Student: The target is a DUF4183 domain-containing protein from Bacillales, possibly just one domain of it.

Target sequence: MQGPQGPQGPQGERGATGTVIIPDIIILPTVQRYFHVITEDTQTQVTFPANAFTNDEGTPITAFLDIGPNSYSNLYINGILQEGGIYLLNESALTIIFNNQDIFSGTPIIIEIVRFLAQVIA

Starting minibinder: GTIDLSKIRYDDEAIDEDEAELDAESPELGLRVRVRVDGDEIIVTLSRDEDSDEEVSDEEILEFVALGIAAFFRFAGRRARPFVFRVAQ

Backbone model:
Amino acid sequence: MQGPQGPQGPQGERGATGTVIIPDIIILPTVQRYFHVITEDTQTQVTFPANAFTNDEGTPITAFLDIGPNSYSNLYINGILQEGGIYLLNESALTIIFNNQDIFSGTPIIIEIVRFLAQVIA
Amino acid sequence: GTIDLSKIRYDDEAIDEDEAELDAESPELGLRVRVRVDGDEIIVTLSRDEDSDEEVSDEEILEFVALGIAAFFRFAGRRARPFVFRVAQ
Repeated sequence: MQGPQGPQGPQGERGATGTVIIPDIIILPTVQRYFHVITEDTQTQVTFPANAFTNDEGTPITAFLDIGPNSYSNLYINGILQEGGIYLLNESALTIIFNNQDIFSGTPIIIEIVRFLAQVIA
Repeated sequence: GTIDLSKIRYDDEAIDEDEAELDAESPELGLRVRVRVDGDEIIVTLSRDEDSDEEVSDEEILEFVALGIAAFFRFAGRRARPFVFRVAQ
């Protein structure tokens, strides 16, 4: 990863007055988890609306929160982490795409969404 | 967010999770962020394109940094242990 990237140009001697100030920043990760238990056996592709899920408190949700470019997600099927290429996630639905895998009624599905916030340190 | 996501360019050159690095660049904002692993830390280096004189708000900077970190975990590296984040210029 020793990329040739990034400007290596010299700063002026000194006193780069008017230099853009990048504030001191902290990074705050947050995590949301959503739970669903499958009610019907096997499909080659299945879509679950967000309202099929509950949050960590057992409360039904209407949308997956924190979907966005500042987040990433993990999908667990029966406790097993899945590759990111087998599902699509947006705020309204989870779509799982299978090649040759059966999913049976009673199988727990967990979506974990990690979102990063950056804040200026006061 | 206020940032046009279609204009952001990503370059990841991960060899493995201990040497993972991701660059995110916004030519529109003249910003670049590099996210890399250094031991138990994730080092986030934010810089400006030398050829840009765009004015960038704190909100845009914060949003762009968060985007770079999320992209790092999405594309270049994931770790099971906690990290300390260090932001540098």

Tutor: Every structure and binding outcome we discuss is a computational prediction, and none comes from an assay.

Student: The first candidate changes binder Leu62 to Trp and Arg78 to His. How does it fare?

Tutor: It scores below the starting design, which remains our reference. Helical Leu62 lies against target Ile25, Ala118, Gln119 and Val120, while Arg78, in a loop, touches target Tyr72 and hydrogen-bonds to target Asn74. The candidate cannot be placed reliably. Tryptophan may be too bulky or histidine too short, but their effects are inseparable here.

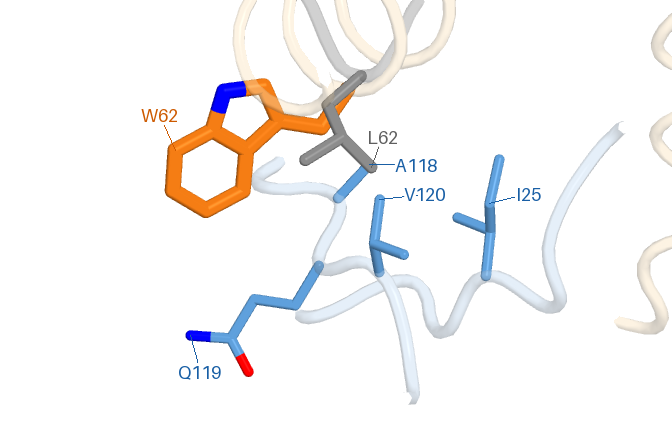
Binder Leu62 to Trp, with the old side chain gray, the new one orange, and target Ile25, Ala118, Gln119 and Val120 blue. The close-ups each come from a single predicted structure, whose polar contacts are dashed; some don't hold up in repeat predictions, and the text doesn't count them.

Student: What about Glu13 to Asp, in the binder's first strand?

Tutor: That is predicted to diminish binding, and the binder's position becomes uncertain. Glu13 has no lasting contact with the target and the charge is preserved, so the interface offers no explanation.

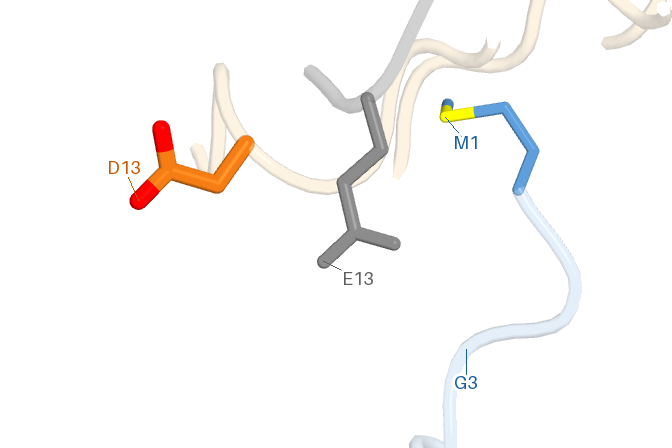
Binder Glu13 to Asp, overlaid on the reference pose near target Met1 and Gly3.

Student: And Ala14 to Thr, in the adjoining loop?

Tutor: It scores about level with the reference and is not kept. Neither side chain steadily touches the target. The binder shifts and its Arg74 gains a contact with target Tyr72, without any evident benefit.

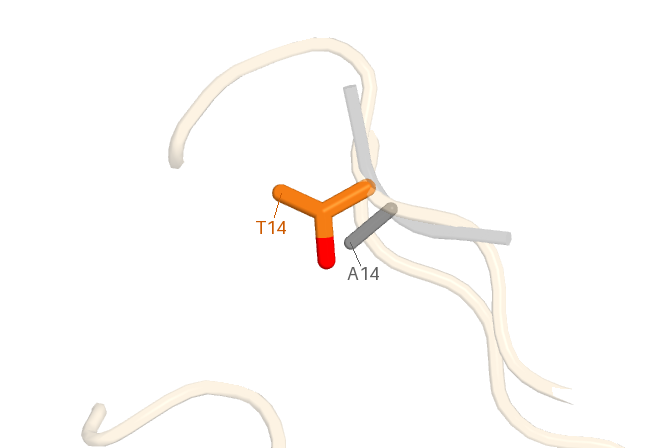
Binder Ala14 to Thr in the new pose, with no target residue near enough to show.

Student: Suppose the binder takes both Leu5 to Lys and Ile69 to Lys.

Tutor: The pair is predicted to destabilize the complex. Leu5, in a loop, rests on target Pro69, and helical Ile69 meets target Ile27 and Phe116. No dependable arrangement emerges with the lysines. Putting a charge against these nonpolar surfaces is probably costly, though either substitution could be responsible.

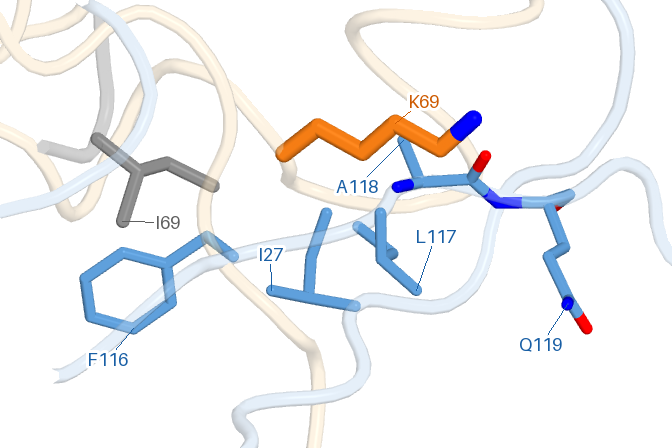
Binder Ile69 to Lys, overlaid on the reference pose beside target Ile27, Phe116 and Ala118.

Student: Next is Asp58 to Asn, in the binder's helix.

Tutor: This candidate is predicted to bind better and becomes the reference. The pose moves, but Asn58 only grazes target Pro23 and Val120, just as aspartate does. A neutral amide of similar size may be easier to accommodate beside those nonpolar residues than a negative charge.

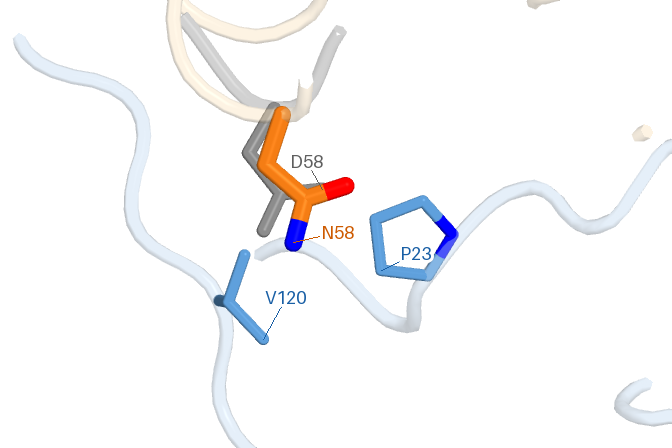
Binder Asp58 to Asn beside target Pro23 and Val120.

Student: With Asn58 in place, what do Ala66 to Lys and Arg74 to Met do?

Tutor: They are predicted to diminish binding sharply, leaving no trustworthy pose. Both sit in the helix: Ala66 touches target Phe116, and Arg74 lies against target Tyr72 while hydrogen-bonding to the backbone of target Ser71. Methionine's side chain cannot donate that bond, and lysine may crowd the phenylalanine. Either could account for the drop.

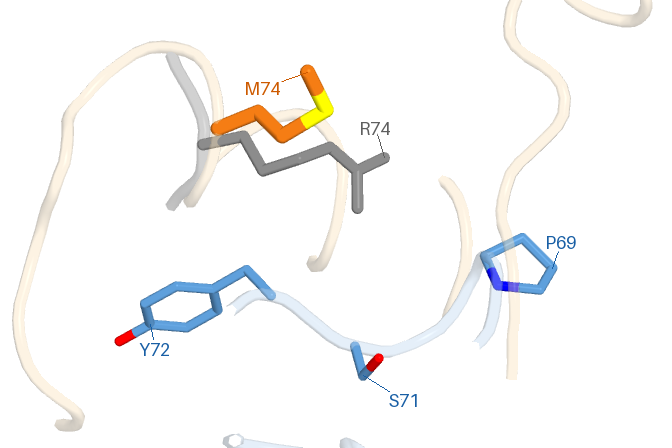
Binder Arg74 to Met, overlaid on the reference pose near target Pro69, Ser71 and Tyr72.

Student: How about Ala66 to Phe together with Phe85 to Tyr?

Tutor: That scores far below the reference. Binder Ala66 and Phe85, the latter in the last strand, both meet target Phe116, and Phe85 also touches target Ile27. The new placement is unreliable. A ring at 66 may not fit, or tyrosine's hydroxyl may lack a partner in this greasy patch.

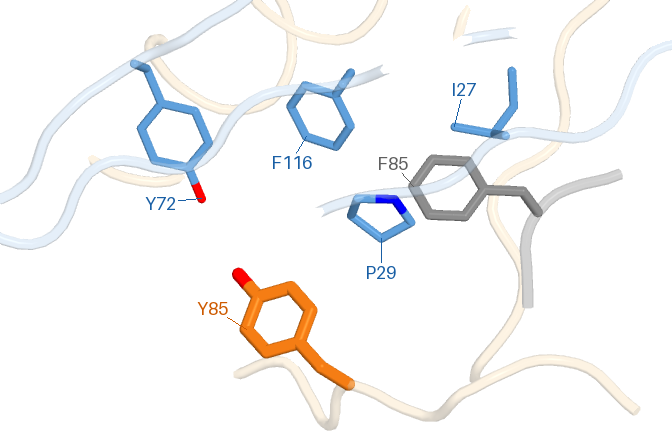
Binder Phe85 to Tyr, overlaid on the reference pose among target Ile27, Pro29, Tyr72 and Phe116.

Student: What happens with Asn58 to Ser?

Tutor: The candidate is predicted to bind worse, so asparagine stays. Serine loses the light touch on target Pro23 and Val120, the pose shifts, and binder Leu67 parts from target Asn70. Taken with the aspartate result, this suggests the position benefits from being neutral and also long enough to reach the target.

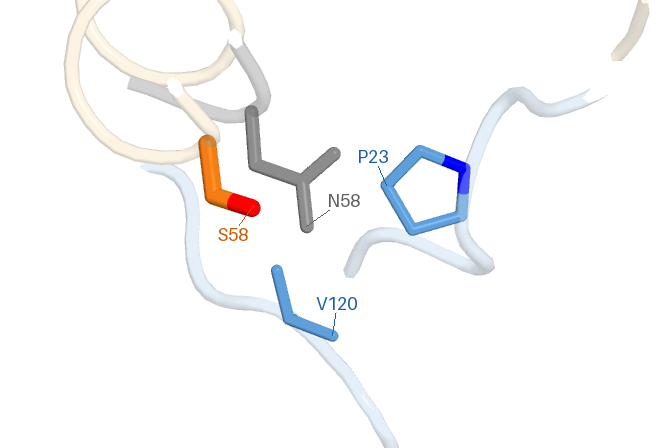
Binder Asn58 to Ser near target Pro23 and Val120.

Student: Now take Leu62 to Phe with Ala70 to Leu, both in the helix.

Tutor: Together they are predicted to destabilize the complex greatly, and no clear binding arrangement remains. Leu62 already fits against target Ile25 and residues 118 to 120, while Ala70 nestles against target Asn70, Ser71 and Phe116. Both replacements are hydrophobic but larger, so crowding at one or both sites is plausible.

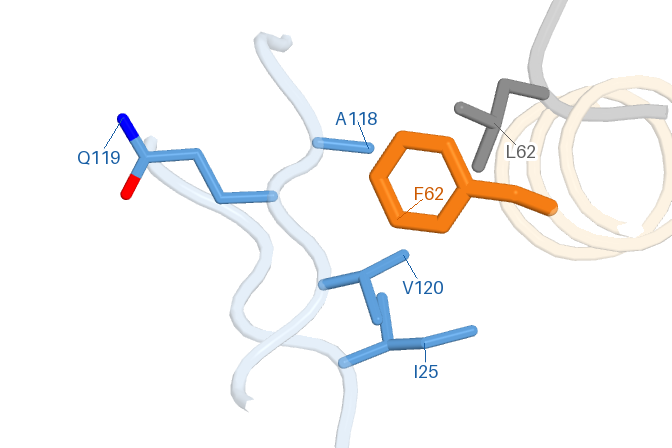
Binder Leu62 to Phe beside target Ile25, Ala118, Gln119 and Val120.

Student: What does Ala80 to Ile do, in the loop after the helix?

Tutor: It scores below the reference, with the docking left in doubt. Binder Ala80 makes no steady target contact, so no lost interaction explains this. A branched side chain might disturb the loop, but that is a guess.

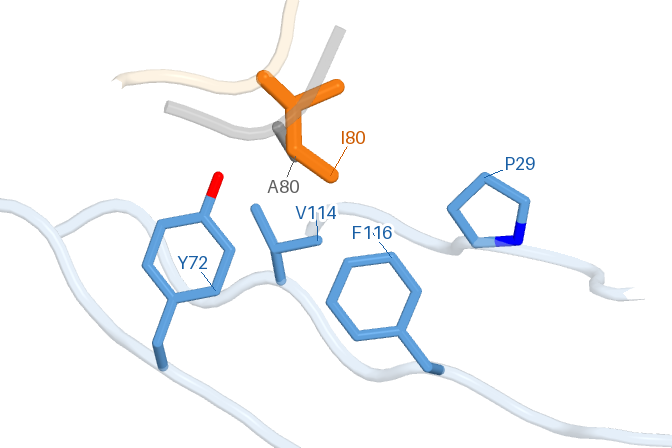
Binder Ala80 to Ile, with target Pro29, Tyr72, Val114 and Phe116.

Student: And Gln89 to Phe, at the binder's C-terminus?

Tutor: It is predicted to bind worse. Gln89 leans on target Ile22 and hydrogen-bonds to its backbone, whereas the phenylalanine candidate has no well-defined placement. A ring could cover isoleucine, but it cannot replace an amide's hydrogen bonding, which may be what matters here.

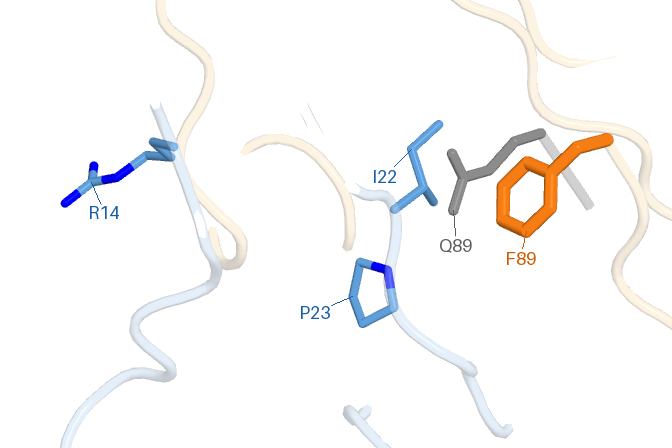
Binder Gln89 to Phe near target Arg14, Ile22 and Pro23.

Student: What about Ile69 to Phe by itself?

Tutor: Binding is predicted to diminish greatly, and this time a single substitution is responsible. Binder Ile69 fits against target Ile27 and Phe116, but with phenylalanine no convincing complex is modelled. Since both side chains are nonpolar, the site seems to demand a particular size and shape as well.

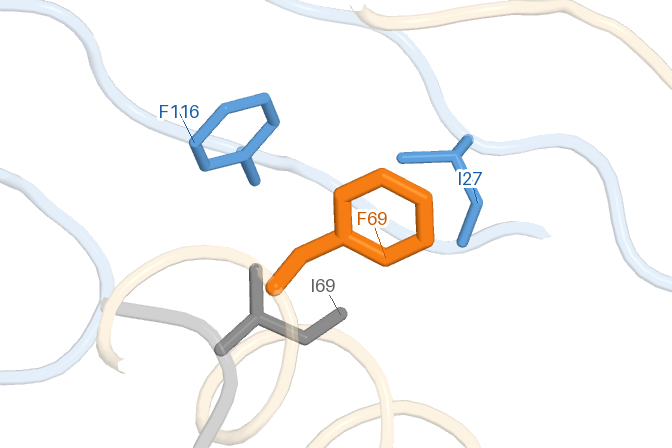
Binder Ile69 to Phe beside target Ile27 and Phe116.

Student: The next candidate combines Arg48 to Leu and Ala70 to Glu.

Tutor: It scores far below the reference and has no reliable pose. Arg48, in the binder's fourth strand, lies across target Val20 and Ile22, a surface that leucine could in principle suit. Glutamate brings bulk and charge to where Ala70 meets target Asn70, Ser71 and Phe116. That makes it the likelier culprit, though the pairing prevents a firm answer.

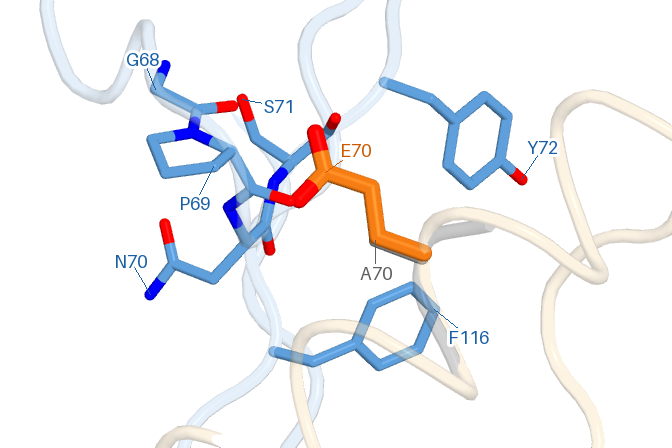
Binder Ala70 to Glu, overlaid on the reference pose near target Asn70, Ser71 and Phe116.

Student: How does Arg86 to Ser fare, in the last strand?

Tutor: It is predicted to destabilize the complex, whose geometry becomes uncertain. Binder Arg86 has no persistent target partner, so the contacts leave this unexplained. Its neighbors Phe85 and Val87 do touch the target, and an indirect effect on their strand is possible.

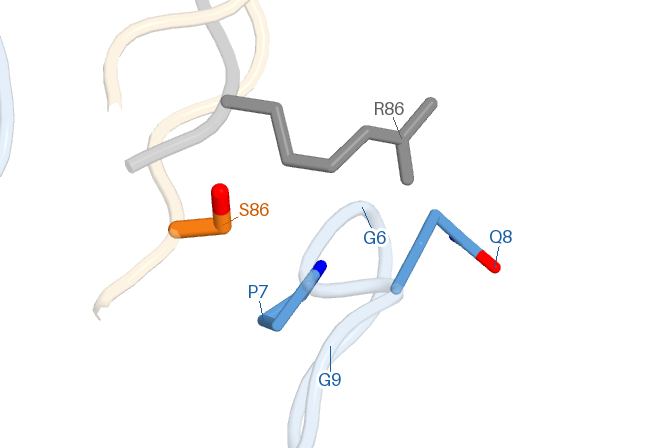
Binder Arg86 to Ser, overlaid on the reference pose near target Gly6, Pro7, Gln8 and Gly9.

Student: And Ala70 to Lys with Arg79 to Glu?

Tutor: That candidate is predicted to bind much worse and cannot be positioned with confidence. Binder Arg79 is a loop residue without a steady target contact, while Ala70 sits close against target Asn70, Ser71 and Phe116. Leucine, glutamate and lysine at 70 all accompany large losses. This points to limited room, although each comes with a second substitution.

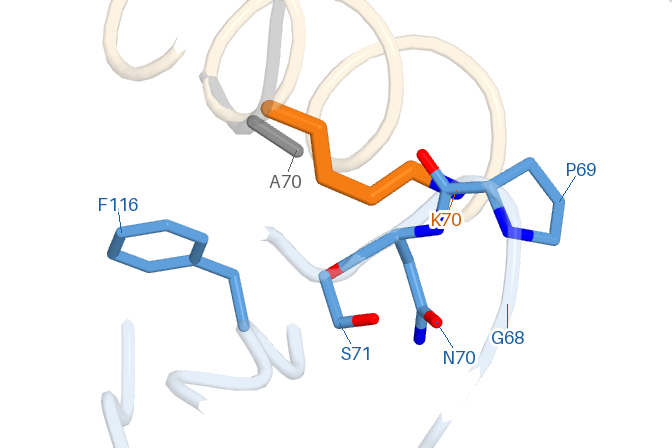
Binder Ala70 to Lys, overlaid on the reference pose near target Asn70, Ser71 and Phe116.

Student: What does Arg48 to Tyr do?

Tutor: It is predicted to boost binding, so this candidate is the new reference, carrying Tyr48 and Asn58. Arginine touches target Val20 and Ile22, while tyrosine, in a shifted pose, touches only Val20. An uncharged ring may suit that nonpolar surface better, but the contacts alone do not account for the gain.

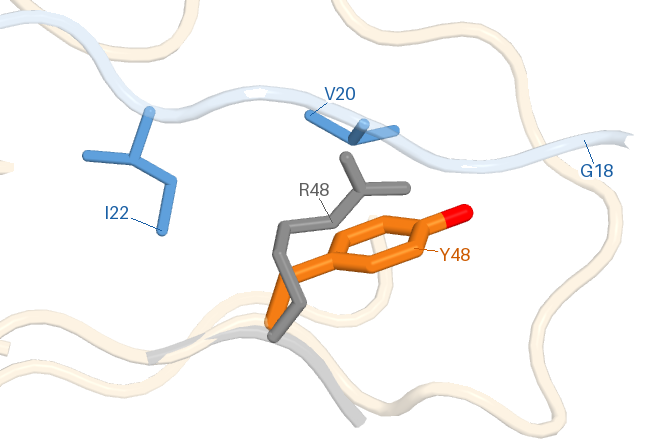
Binder Arg48 to Tyr in the new pose, beside target Gly18, Val20 and Ile22.

Student: From there, what about Tyr48 to Phe plus Val56 to Ile?

Tutor: The pair scores below the reference. Phe48 touches target Ile22 as well as Val20, and binder Gln89 gains a hydrogen bond to the Val20 backbone. However, Ile56 loses the faint contact that Val56, in the loop before the helix, has with target Gly12. As the pose shifts, binder Leu67 leaves target Asn70, and binder Arg74 loses its bonds to the backbone of target Gly68 and Pro69. Those losses may outweigh the gains, whichever substitution causes them.

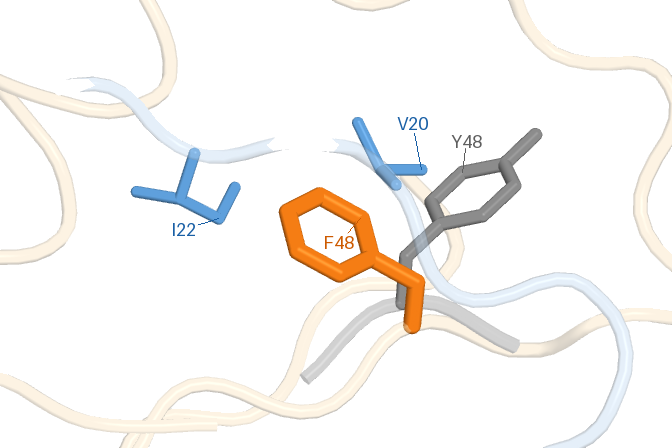
Binder Tyr48 to Phe in the new pose, beside target Val20 and Ile22.

Student: What happens with Arg74 to Leu alone?

Tutor: It is predicted to destabilize the complex severely, with no settled pose. In the reference, binder Arg74 hydrogen-bonds to the backbone of target Gly68, Pro69 and Ser71. Its guanidinium group is well suited to backbone carbonyls, and leucine offers no side-chain donor. Losing this anchor probably explains the result, and fits the earlier methionine candidate too.

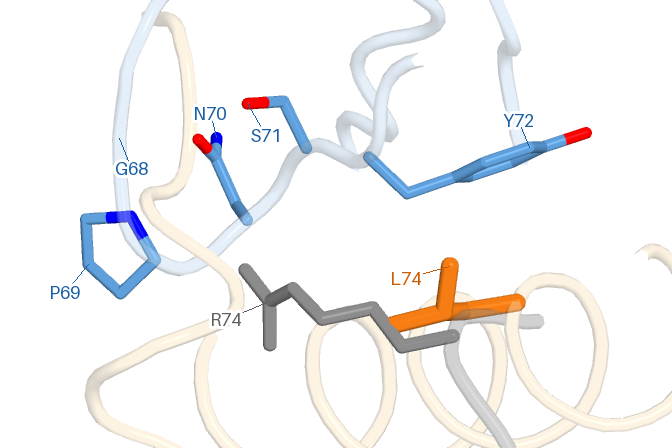
Binder Arg74 to Leu, overlaid on the reference pose near target Gly68, Pro69 and Ser71.

Student: And Leu46 to Val with Arg78 to Leu?

Tutor: This candidate scores above the reference, and both substitutions are kept. Val46, in the fourth strand, preserves leucine's contact with target Ile22. Arg78 by now rests on target Leu81, whereas Leu78 has no steady partner. Elsewhere, binder Val56 forms a backbone-to-backbone hydrogen bond with target Gly12, and binder Asn58 settles against target Pro23 and Val120. Closer seating at the start of the helix may explain the gain, but neither substitution can take the credit alone.

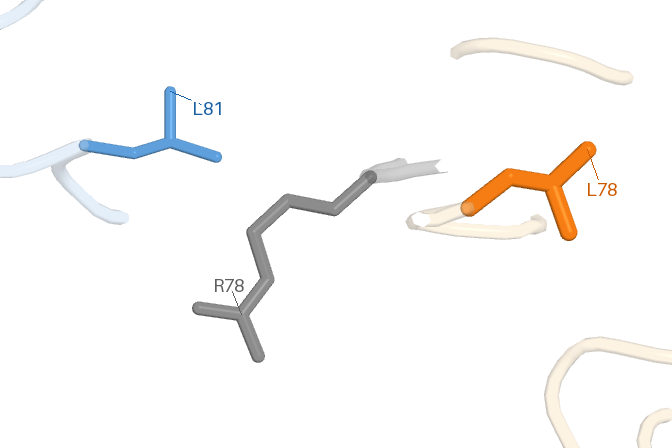
Binder Arg78 to Leu near target Leu81.

Student: Which design comes out best overall?

Tutor: That last candidate, which is predicted to bind far better than the start and has a confidently modelled interface. It carries Leu46 to Val, Arg48 to Tyr, Asp58 to Asn and Arg78 to Leu.

Final sequence: GTIDLSKIRYDDEAIDEDEAELDAESPELGLRVRVRVDGDEIIVTVSYDEDSDEEVSNEEILEFVALGIAAFFRFAGLRARPFVFRVAQ

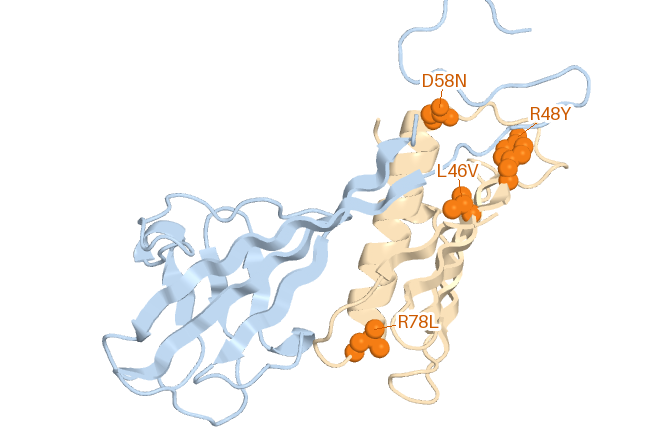
The final complex, with the target pale blue, the binder pale orange and the side chains that differ from the start as orange spheres.

Student: So what does this target want from a binder?

Tutor: The predictions favor a closely fitted nonpolar core. Binder Leu62, Val65, Ala66, Ile69 and Phe73 on the helix, with Phe85 and Val87 on the last strand, cover a patch built around target Ile25, Ile27, Phe116 and Ala118. Isoleucine is clearly preferred to phenylalanine at 69. Paired substitutions suggest, less firmly, keeping leucine at 62 and small side chains at 66 and 70.

Around that core, they favor hydrogen bonds to the target's backbone: from Arg74 to target Pro69 and Ser71, from Gln89 to target Ile22, and from the Val56 backbone to target Gly12. Uncharged residues suit the nonpolar edge, with binder Val46 on Ile22, Tyr48 on Val20, and Asn58 on Pro10, Pro23 and Val120. Binder Asp53 also forms a salt bridge with target Arg14, though no candidate tests it.

The predictions argue against adding bulk or charge to the core, replacing Arg74 or Gln89 with nonpolar side chains, and assuming that residues without steady target contacts, such as binder Glu13, Ala80 and Arg86, are free to change.